Designing a minibinder against a YhcG N-terminal domain-containing protein

The target was a YhcG N-terminal domain-containing protein from Gammaproteobacteria.

Target sequence: MKDIATDASLPADIKQLIQSAKQRAAVSLNAELTLLYWQVGRRIAEEVLKGERAEYGKQVIVGLVKRLVAEYGRGWSKRNLSNRVKFVECFPDQEIVQTLSAQLSWSHFVLLVSIENPLKRDFYAQARNKNR

Starting binder sequence: SSPDRRRGARSGARSEREIARQIRRMLRSARRSSSSRSMARLVARTRRELRRIERSRLSSAEKFQELVDLLAQAIAEIARIQARRRSRRRRSS

Here is the predicted structure of the unmutated complex.
């Protein structure tokens, strides 16, 4: 039982432990961020639906973008928030998103949203035009 | 016991149907956005795999997992096809 420092097995075992932990951490972070973005998109969608007029939704999004960018940076731009709202439209079931986030990166979800919603980059402007 | 405590089982069957619907919607959107042969082959292949999984004797939970894997694979392939088109467009412009 004193065979802890064999030439190849101990360093290989420790290397495997390190890589496994790094992989788990990366997967966990991606999943947490994906779920956060889903929850944010859902909450925004709820707020927009409270107003019967697109003007209310416009005000919600504009005000929110300004505050989030100021506090959390450019990753919270209008384009990114629009993507998160569209994400909820594509996947309304949180349990499915939670399962998928273990296997899909946020980049894949952004691409999926783009495939299914070709107007994603101009959702805010489109909502304004429909509210004539 | 309490076999009526099957929110997990019902969630599994609902999740299976929901993912299948998502795959079909994604494939339809992808086909409309691109007429390339790569996209057409991807869409046809993914639809075949979807049907095979749906017709299998796997449990709903197992089918859900297979469908999640299928969706992930299809998204990655669509992303690759779109990246090639974006690269060509930048060179042409």
């Amino acid at each position: 039982m004193k065979d802890i420092a064999t030439d190849a097995s101990l360093p290989a075992d420790i290397k495997q432990l390190i890589q496994s932990a790094k992989q788990r951490a990366a997967v966990s972070l991606n999943a947490e961020l994906t779920l956060l973005y889903w929850q944010v998109g859902r909450r925004i969608a709820e707020e927009v639906l409270k107003g019967e007029r697109a003007e209310y939704g416009k005000q919600v999004i504009v005000g929110l973008v300004k505050r989030l960018v100021a506090e959390y940076g450019r990753g919270w731009s209008k384009r990114n928030l629009s993507n998160r709202v569209k994400f909820v439209e594509c996947f309304p079931d949180q349990e499915i998103v939670q399962t998928l986030s273990a296997q899909l990166s946020w980049s894949h979800f952004v691409l999926l949203v783009s495939i299914e919603n070709p107007l994603k980059r101009d959702f805010y402007a489109q909502a304004r035009n429909k509210n004539r | 016991s309490s076999p009526d405590r099957r929110r997990g089982a019902r969630s599994g069957a609902r999740s299976e149907r929901e993912i299948a619907r998502q795959i079909r919607r994604m494939l339809r959107s992808a086909r409309r956005s691109s007429s390339s042969r790569s996209m057409a082959r991807l869409v046809a292949r993914t639809r075949r795999e979807l049907r095979r999984i749906e017709r299998s004797r796997l449990s709903s939970a197992e089918k859900f997992q297979e469908l999640v894997d299928l969706l992930a694979q299809a998204i990655a392939e669509i992303a690759r096809i779109q990246a090639r088109r974006r690269s060509r467009r930048r060179r042409s412009s």

All the structures and binding effects described here were computed, and none was measured in an experiment.

1. The binder substitution I75->L had no appreciable effect on predicted affinity. In helix 3, I75 had rested against target H108 and L112; leucine kept both and added L111 as the pose shifted. Contacts elsewhere were both gained and lost, so the exchange of similar hydrophobic side chains seemed to even out. The starting design remained the current lead.

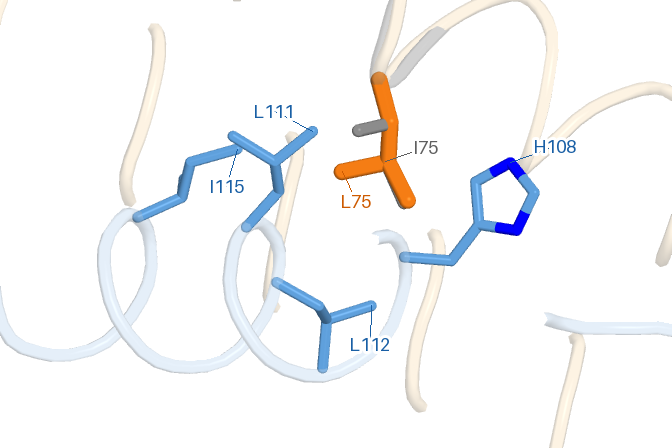
Binder I75->L near target H108, L111, L112 and I115, with the old binder laid onto the new pose, the old side chain gray, the new one orange and target residues blue. The close-ups each come from a single predicted structure, whose polar contacts are dashed; a bond that most other predictions lack is treated as absent in the text.

2. For the mutant Q65->L, V68->Y and L71->R, predicted affinity was far lower than the current lead's. Along helix 3, Q65 had grazed target Q103, while V68 and L71 had covered target L100. The mutant could not be placed reliably. A charge beside that leucine may have been costly, but no substitution could be singled out.

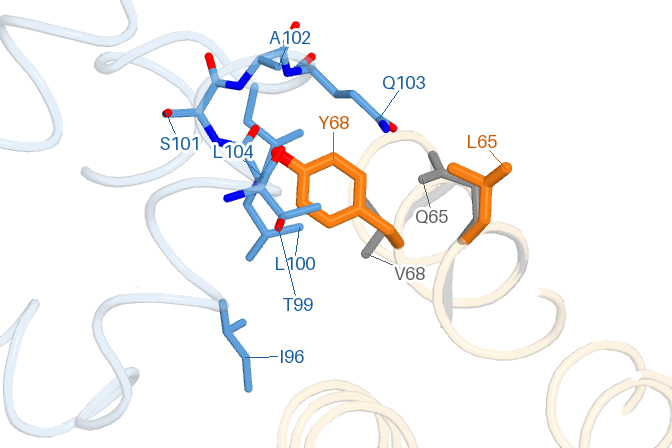
Binder V68->Y and Q65->L, laid onto the earlier pose, near target T99, L100, Q103 and L104.

3. The I78->M form was predicted to bind less well than the current lead. Both side chains met target I115 from helix 3. Elsewhere, binder D69 gained a hydrogen bond to target Q103, while binder S11 and F64 lost target E95 and I96, respectively. Methionine's flexibility may have been a cost, but the local contacts did not explain the decline.

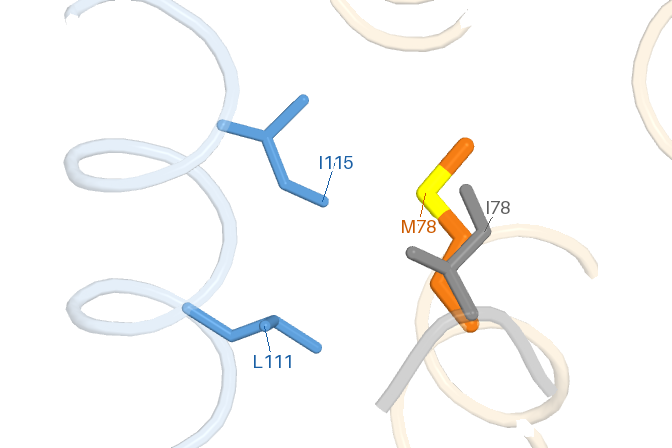
Binder I78->M beside target L111 and I115.

4. The expected effect of S11->N, Q22->K and S29->R on affinity was severely detrimental. In helix 1, S11 had hydrogen-bonded to target E95, Q22 had bonded to the backbone of target C90 and leaned on F91, and S29 had touched target I115 and E116. No dependable pose emerged to show which disturbance mattered most.

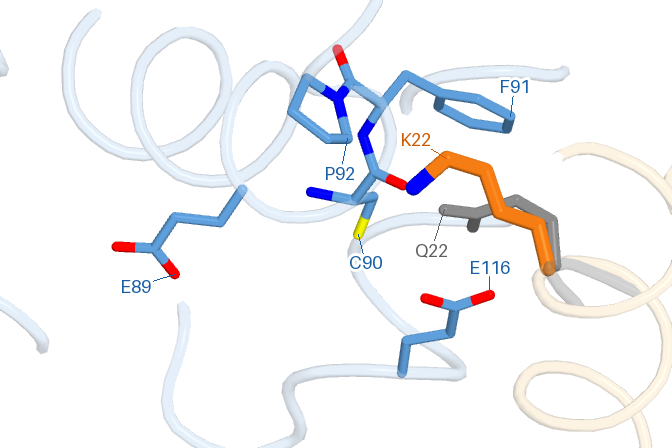
Binder Q22->K, laid onto the earlier pose, near target C90, F91 and P92.

5. With S15->K, S29->R and V68->Q, modelled affinity fell far below the current lead's. Binder S15, in helix 1, had only brushed target I96, while S29 lay against target I115 and E116, and V68 against target L100. Long charged chains replacing serines and a polar group replacing valine were all plausible liabilities, but the mutant's placement was too uncertain to tell.

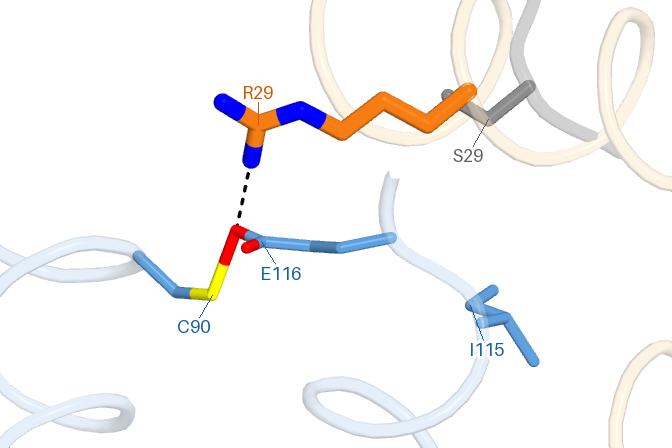
Binder S29->R with target C90, I115 and E116.

6. Carrying S29->R alone, the binder was predicted to perform worse than the current lead. Arginine kept serine's contact with target E116 but lost I115, and binder I19, F64 and L71 gave up packing at target I96 or L100. Despite the neighboring glutamate, no salt bridge appeared. The drop was smaller than in mutants 4 and 5, suggesting that their other substitutions had added to the damage.

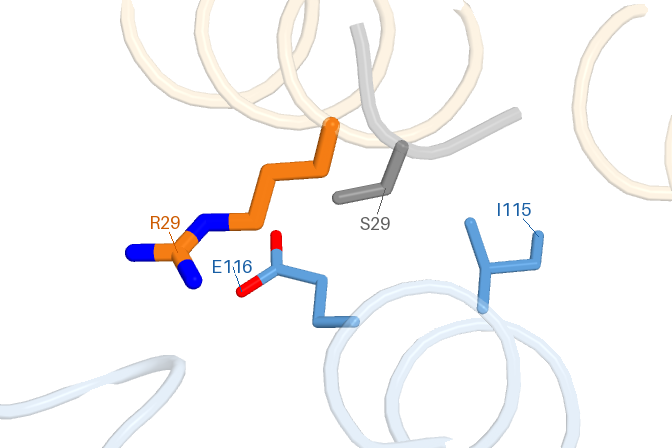
Binder S29->R beside target I115 and E116.

7. The substitution F64->A was detrimental to predicted affinity. From helix 3, the phenyl ring had reached target I96 and T99, whereas alanine made no lasting contact. Binder I19 also lost target I96, and binder L71 lost target L100. A methyl group was probably too small to support this hydrophobic cluster.

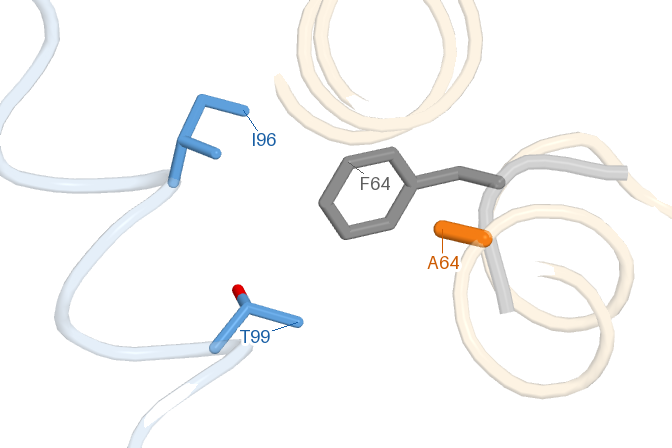
Binder F64->A beside target I96 and T99.

8. The mutant M26->H, I75->L and I78->W had far lower computed affinity than the current lead. In helix 1, position 26 traded target L112 for F91 and a hydrogen bond to E116. L75 kept target L112 but not H108, and W78 touched target L112 as well as I115. The pose shifted, and binder S11 lost its bond to target E95, as did R14 its salt bridge to target D93. The new contacts apparently did not repay those losses.

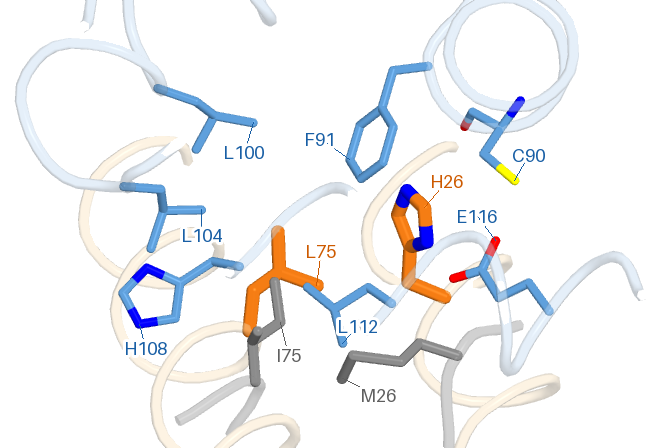
Binder M26->H and I75->L among target F91, H108, L112 and E116.

9. The form with Q22->F, I75->L and S92->R was predicted to bind far worse than the current lead, and had no trustworthy pose. Binder S92, at the end of helix 3, had made no regular target contact, and I75->L alone had been neutral. Suspicion therefore fell, without proof, on F22, whose ring could not replace glutamine's hydrogen bond to the target C90 backbone.

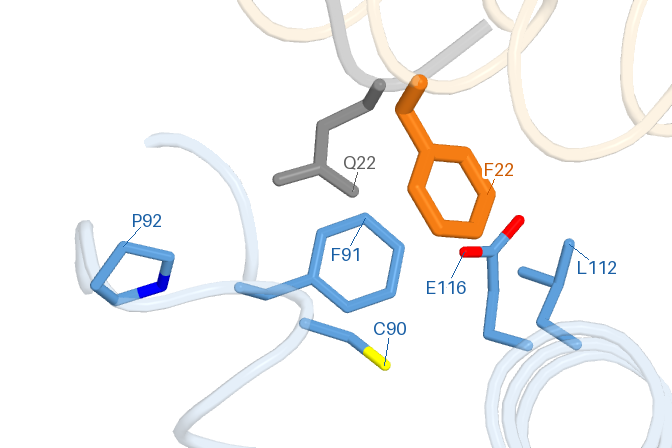
Binder Q22->F near target C90, F91, P92 and L112.

10. Together, I19->L, Q22->K and L71->M were highly detrimental to expected affinity. Binder I19, in helix 1, had contacted target I96 and L100, sharing the latter with binder L71. The new contacts could not be established. Two substitutions were conservative, and Q22->K had also appeared in mutant 4, making lysine a likely but unconfirmed cause.

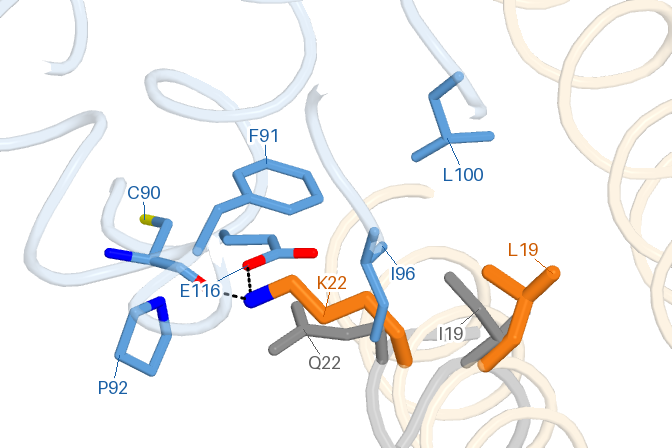
Binder Q22->K and I19->L, laid onto the earlier pose, near target C90, F91, I96 and L100.

11. For S11->N, S33->H and F64->I, predicted affinity was higher than the current lead's. N11 gave up the hydrogen bond to target E95, and I64 only skimmed target T99. In helix 1, H33 reached target P118, where serine had lacked a steady partner. Binder M26 gained packing on target I115, S29 a hydrogen bond to that residue's backbone, and V68 contact with target Q103. These gains may have outweighed the losses, though credit could not be divided among the substitutions. All three were carried forward in the current lead.

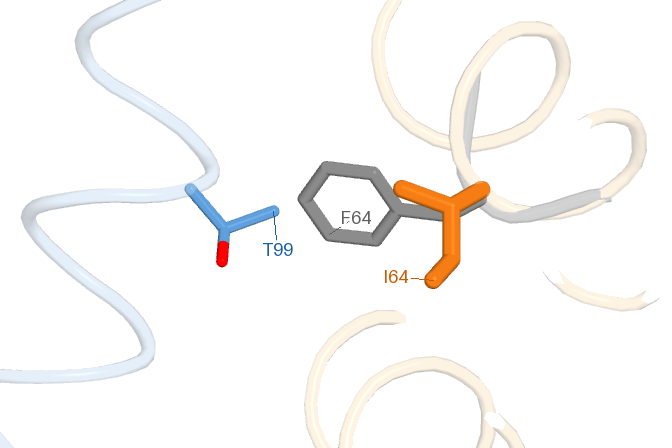
Binder F64->I beside target T99, with the old binder laid onto the new pose.

12. The I19->W form was predicted to bind better than the current lead. Isoleucine had by then touched only target L100, whereas tryptophan spanned I96, T99 and L100. Its broad ring probably covered this largely nonpolar helical face more fully. The pose shifted: binder S29 gained a hydrogen bond to target E116, and binder R25 exchanged polar links with target C90 and E116 for packing on P92. This mutant became the current lead.

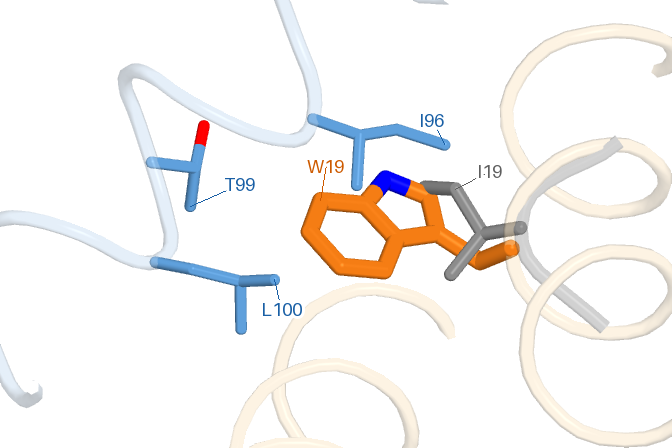
Binder I19->W against target I96, T99 and L100, with the old binder laid onto the new pose.

13. The modelled effect of Q22->W on affinity was strongly detrimental. Glutamine had hydrogen-bonded to the target C90 backbone while touching F91 and I96. Tryptophan instead pressed against target C90 and L112 without that bond, and the pose moved. As with the lysine and phenylalanine mutants, the result suggested that this site suited a slender, neutral amide.

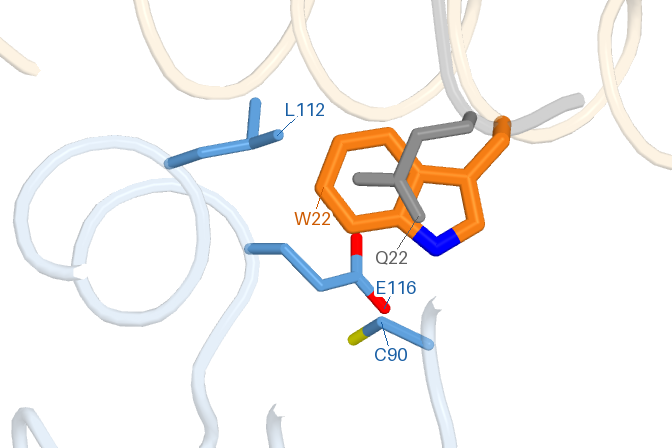
Binder Q22->W near target C90, L112 and E116, with the old binder laid onto the new pose.

14. The mutant Q82->E had lower predicted affinity than the current lead. In helix 3, Q82 had lain against target L111 and I115 and hydrogen-bonded to S114; glutamate retained only I115. The two side chains were nearly the same shape, so the likely cost was losing a hydrogen-bond donor or putting a charge against nonpolar residues.

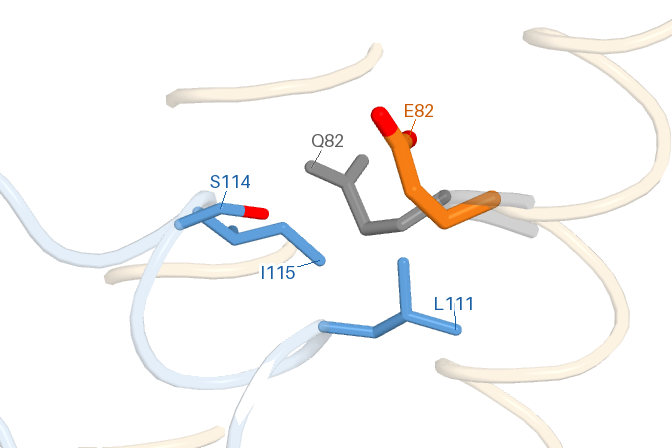
Binder Q82->E beside target L111, S114 and I115.

15. The Q82->D form was expected to bind more weakly than the current lead. Aspartate held on to target L111 but lost I115 and the bond to S114, while binder M26 lost target L112. Neither acid had reproduced glutamine's contacts, which strengthened the case for an uncharged donor here.

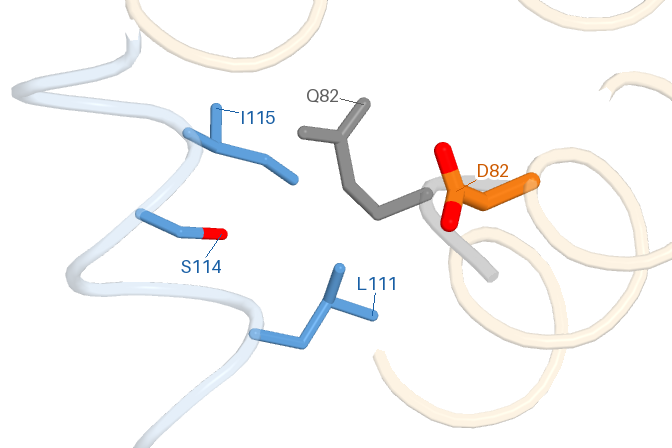
Binder Q82->D beside target L111, S114 and I115.

16. Combining S29->D, A72->K and I75->Q was very detrimental to computed affinity, and left no credible pose. Binder S29 had bonded to target E116. In helix 3, A72 had sat against target Q103 and L104, and I75 against target F91, L104 and L112. Repulsion between acids, crowding by lysine and weaker hydrophobic packing could each have contributed.

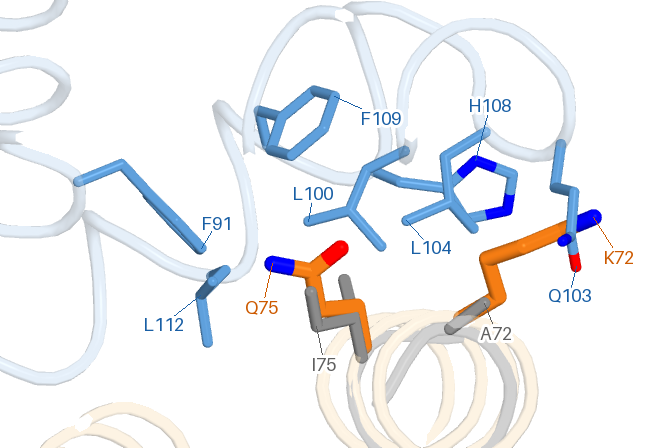
Binder I75->Q and A72->K, laid onto the earlier pose, near target F91, Q103, L104 and L112.

17. With L71->Y, predicted affinity dropped below the current lead's. Tyrosine touched target L100 just as leucine had, but binder Q22 lost both its bond to target C90 and its contact with F91, and binder R25 lost target P92. The larger ring on helix 3 seemed to act indirectly, by unsettling contacts made by helix 1.

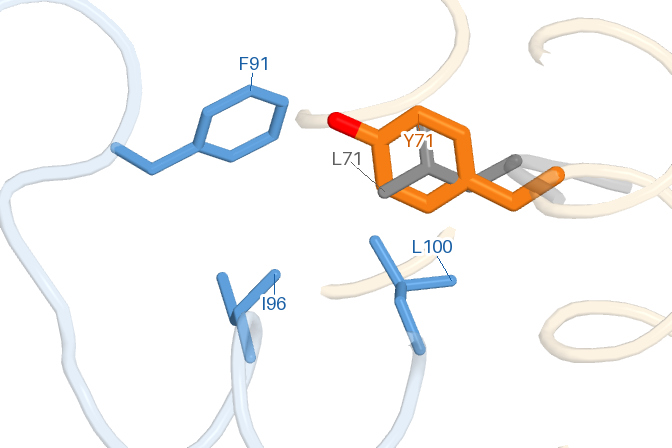
Binder L71->Y near target F91, I96 and L100.

18. The form carrying H33->R, I78->Q and R86->F was predicted to perform far worse than the current lead. Binder H33 had contacted target I115 and E116, and I78 target L112. R86, in helix 3, had touched target L111 close to the like-charged target R79. Any relief from removing that repulsion was apparently outweighed, but without a reliable pose the cause stayed open.

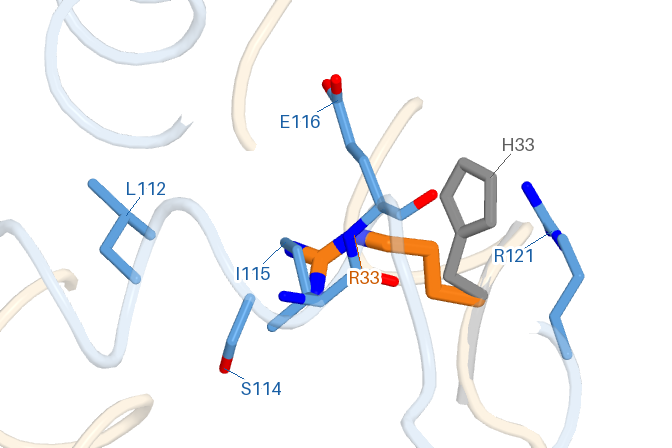
Binder H33->R, laid onto the earlier pose, near target I115, E116 and R121.

19. The predicted effect of S29->N, H33->F and Q65->N on affinity was sharply detrimental. Binder Q65 had had no consistent partner, whereas S29 had bonded to target E116 and H33 had rested on target I115 and E116. That pointed tentatively to the helix 1 pair, although the mutant could not be positioned with confidence.

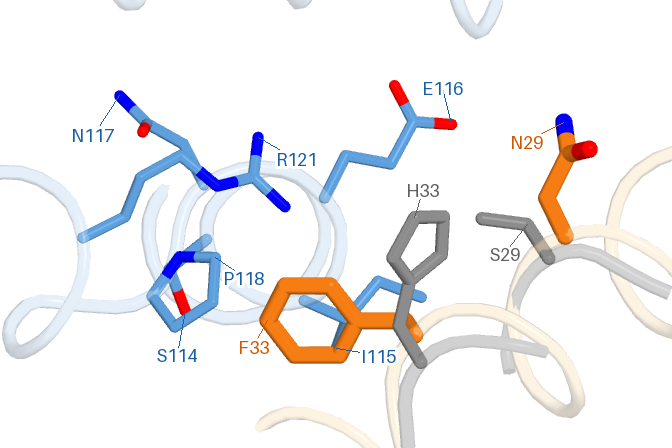
Binder H33->F and S29->N, laid onto the earlier pose, near target I115, E116 and P118.

The best design overall was mutant 12, carrying S11->N, I19->W, S33->H and F64->I. It was predicted to bind far better than the starting design, and its interface was modelled with confidence.

Final binder sequence: SSPDRRRGARNGARSEREWARQIRRMLRSARRHSSSRSMARLVARTRRELRRIERSRLSSAEKIQELVDLLAQAIAEIARIQARRRSRRRRSS

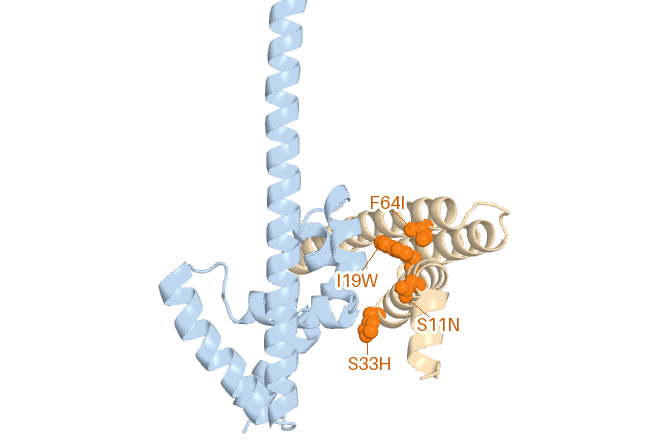
The final complex, with the target pale blue, the binder pale orange and the side chains that differ from the start as orange spheres.

So what did this target want from a binder? The predictions favored a hydrophobic face built from helices 1 and 3. Binder W19, V68 and L71 covered the target patch of I96, T99 and L100, and the large aromatic at 19 was the only gain traced to a single substitution. Binder M26, I75 and I78 gathered around target L112, with small alanines at 72 and 79 alongside. Position 75 tolerated leucine, and isoleucine did better than methionine at 78.

Around that face, the predictions favored neutral hydrogen-bonding side chains: glutamine at 22 for the target C90 backbone, serine at 29 for target E116, and glutamine at 82 for target S114. Binder N11, H33 and I64 were supported only as a group.

The choices to avoid, as modelled, were tryptophan at 22, arginine at 29, alanine at 64, tyrosine at 71 and either acid at 82. Polar or charged replacements within the hydrophobic face also fared badly, though only combinations tested them. Added bulk was favored where it covered more nonpolar target surface while leaving the hydrogen bond of binder Q22 in place.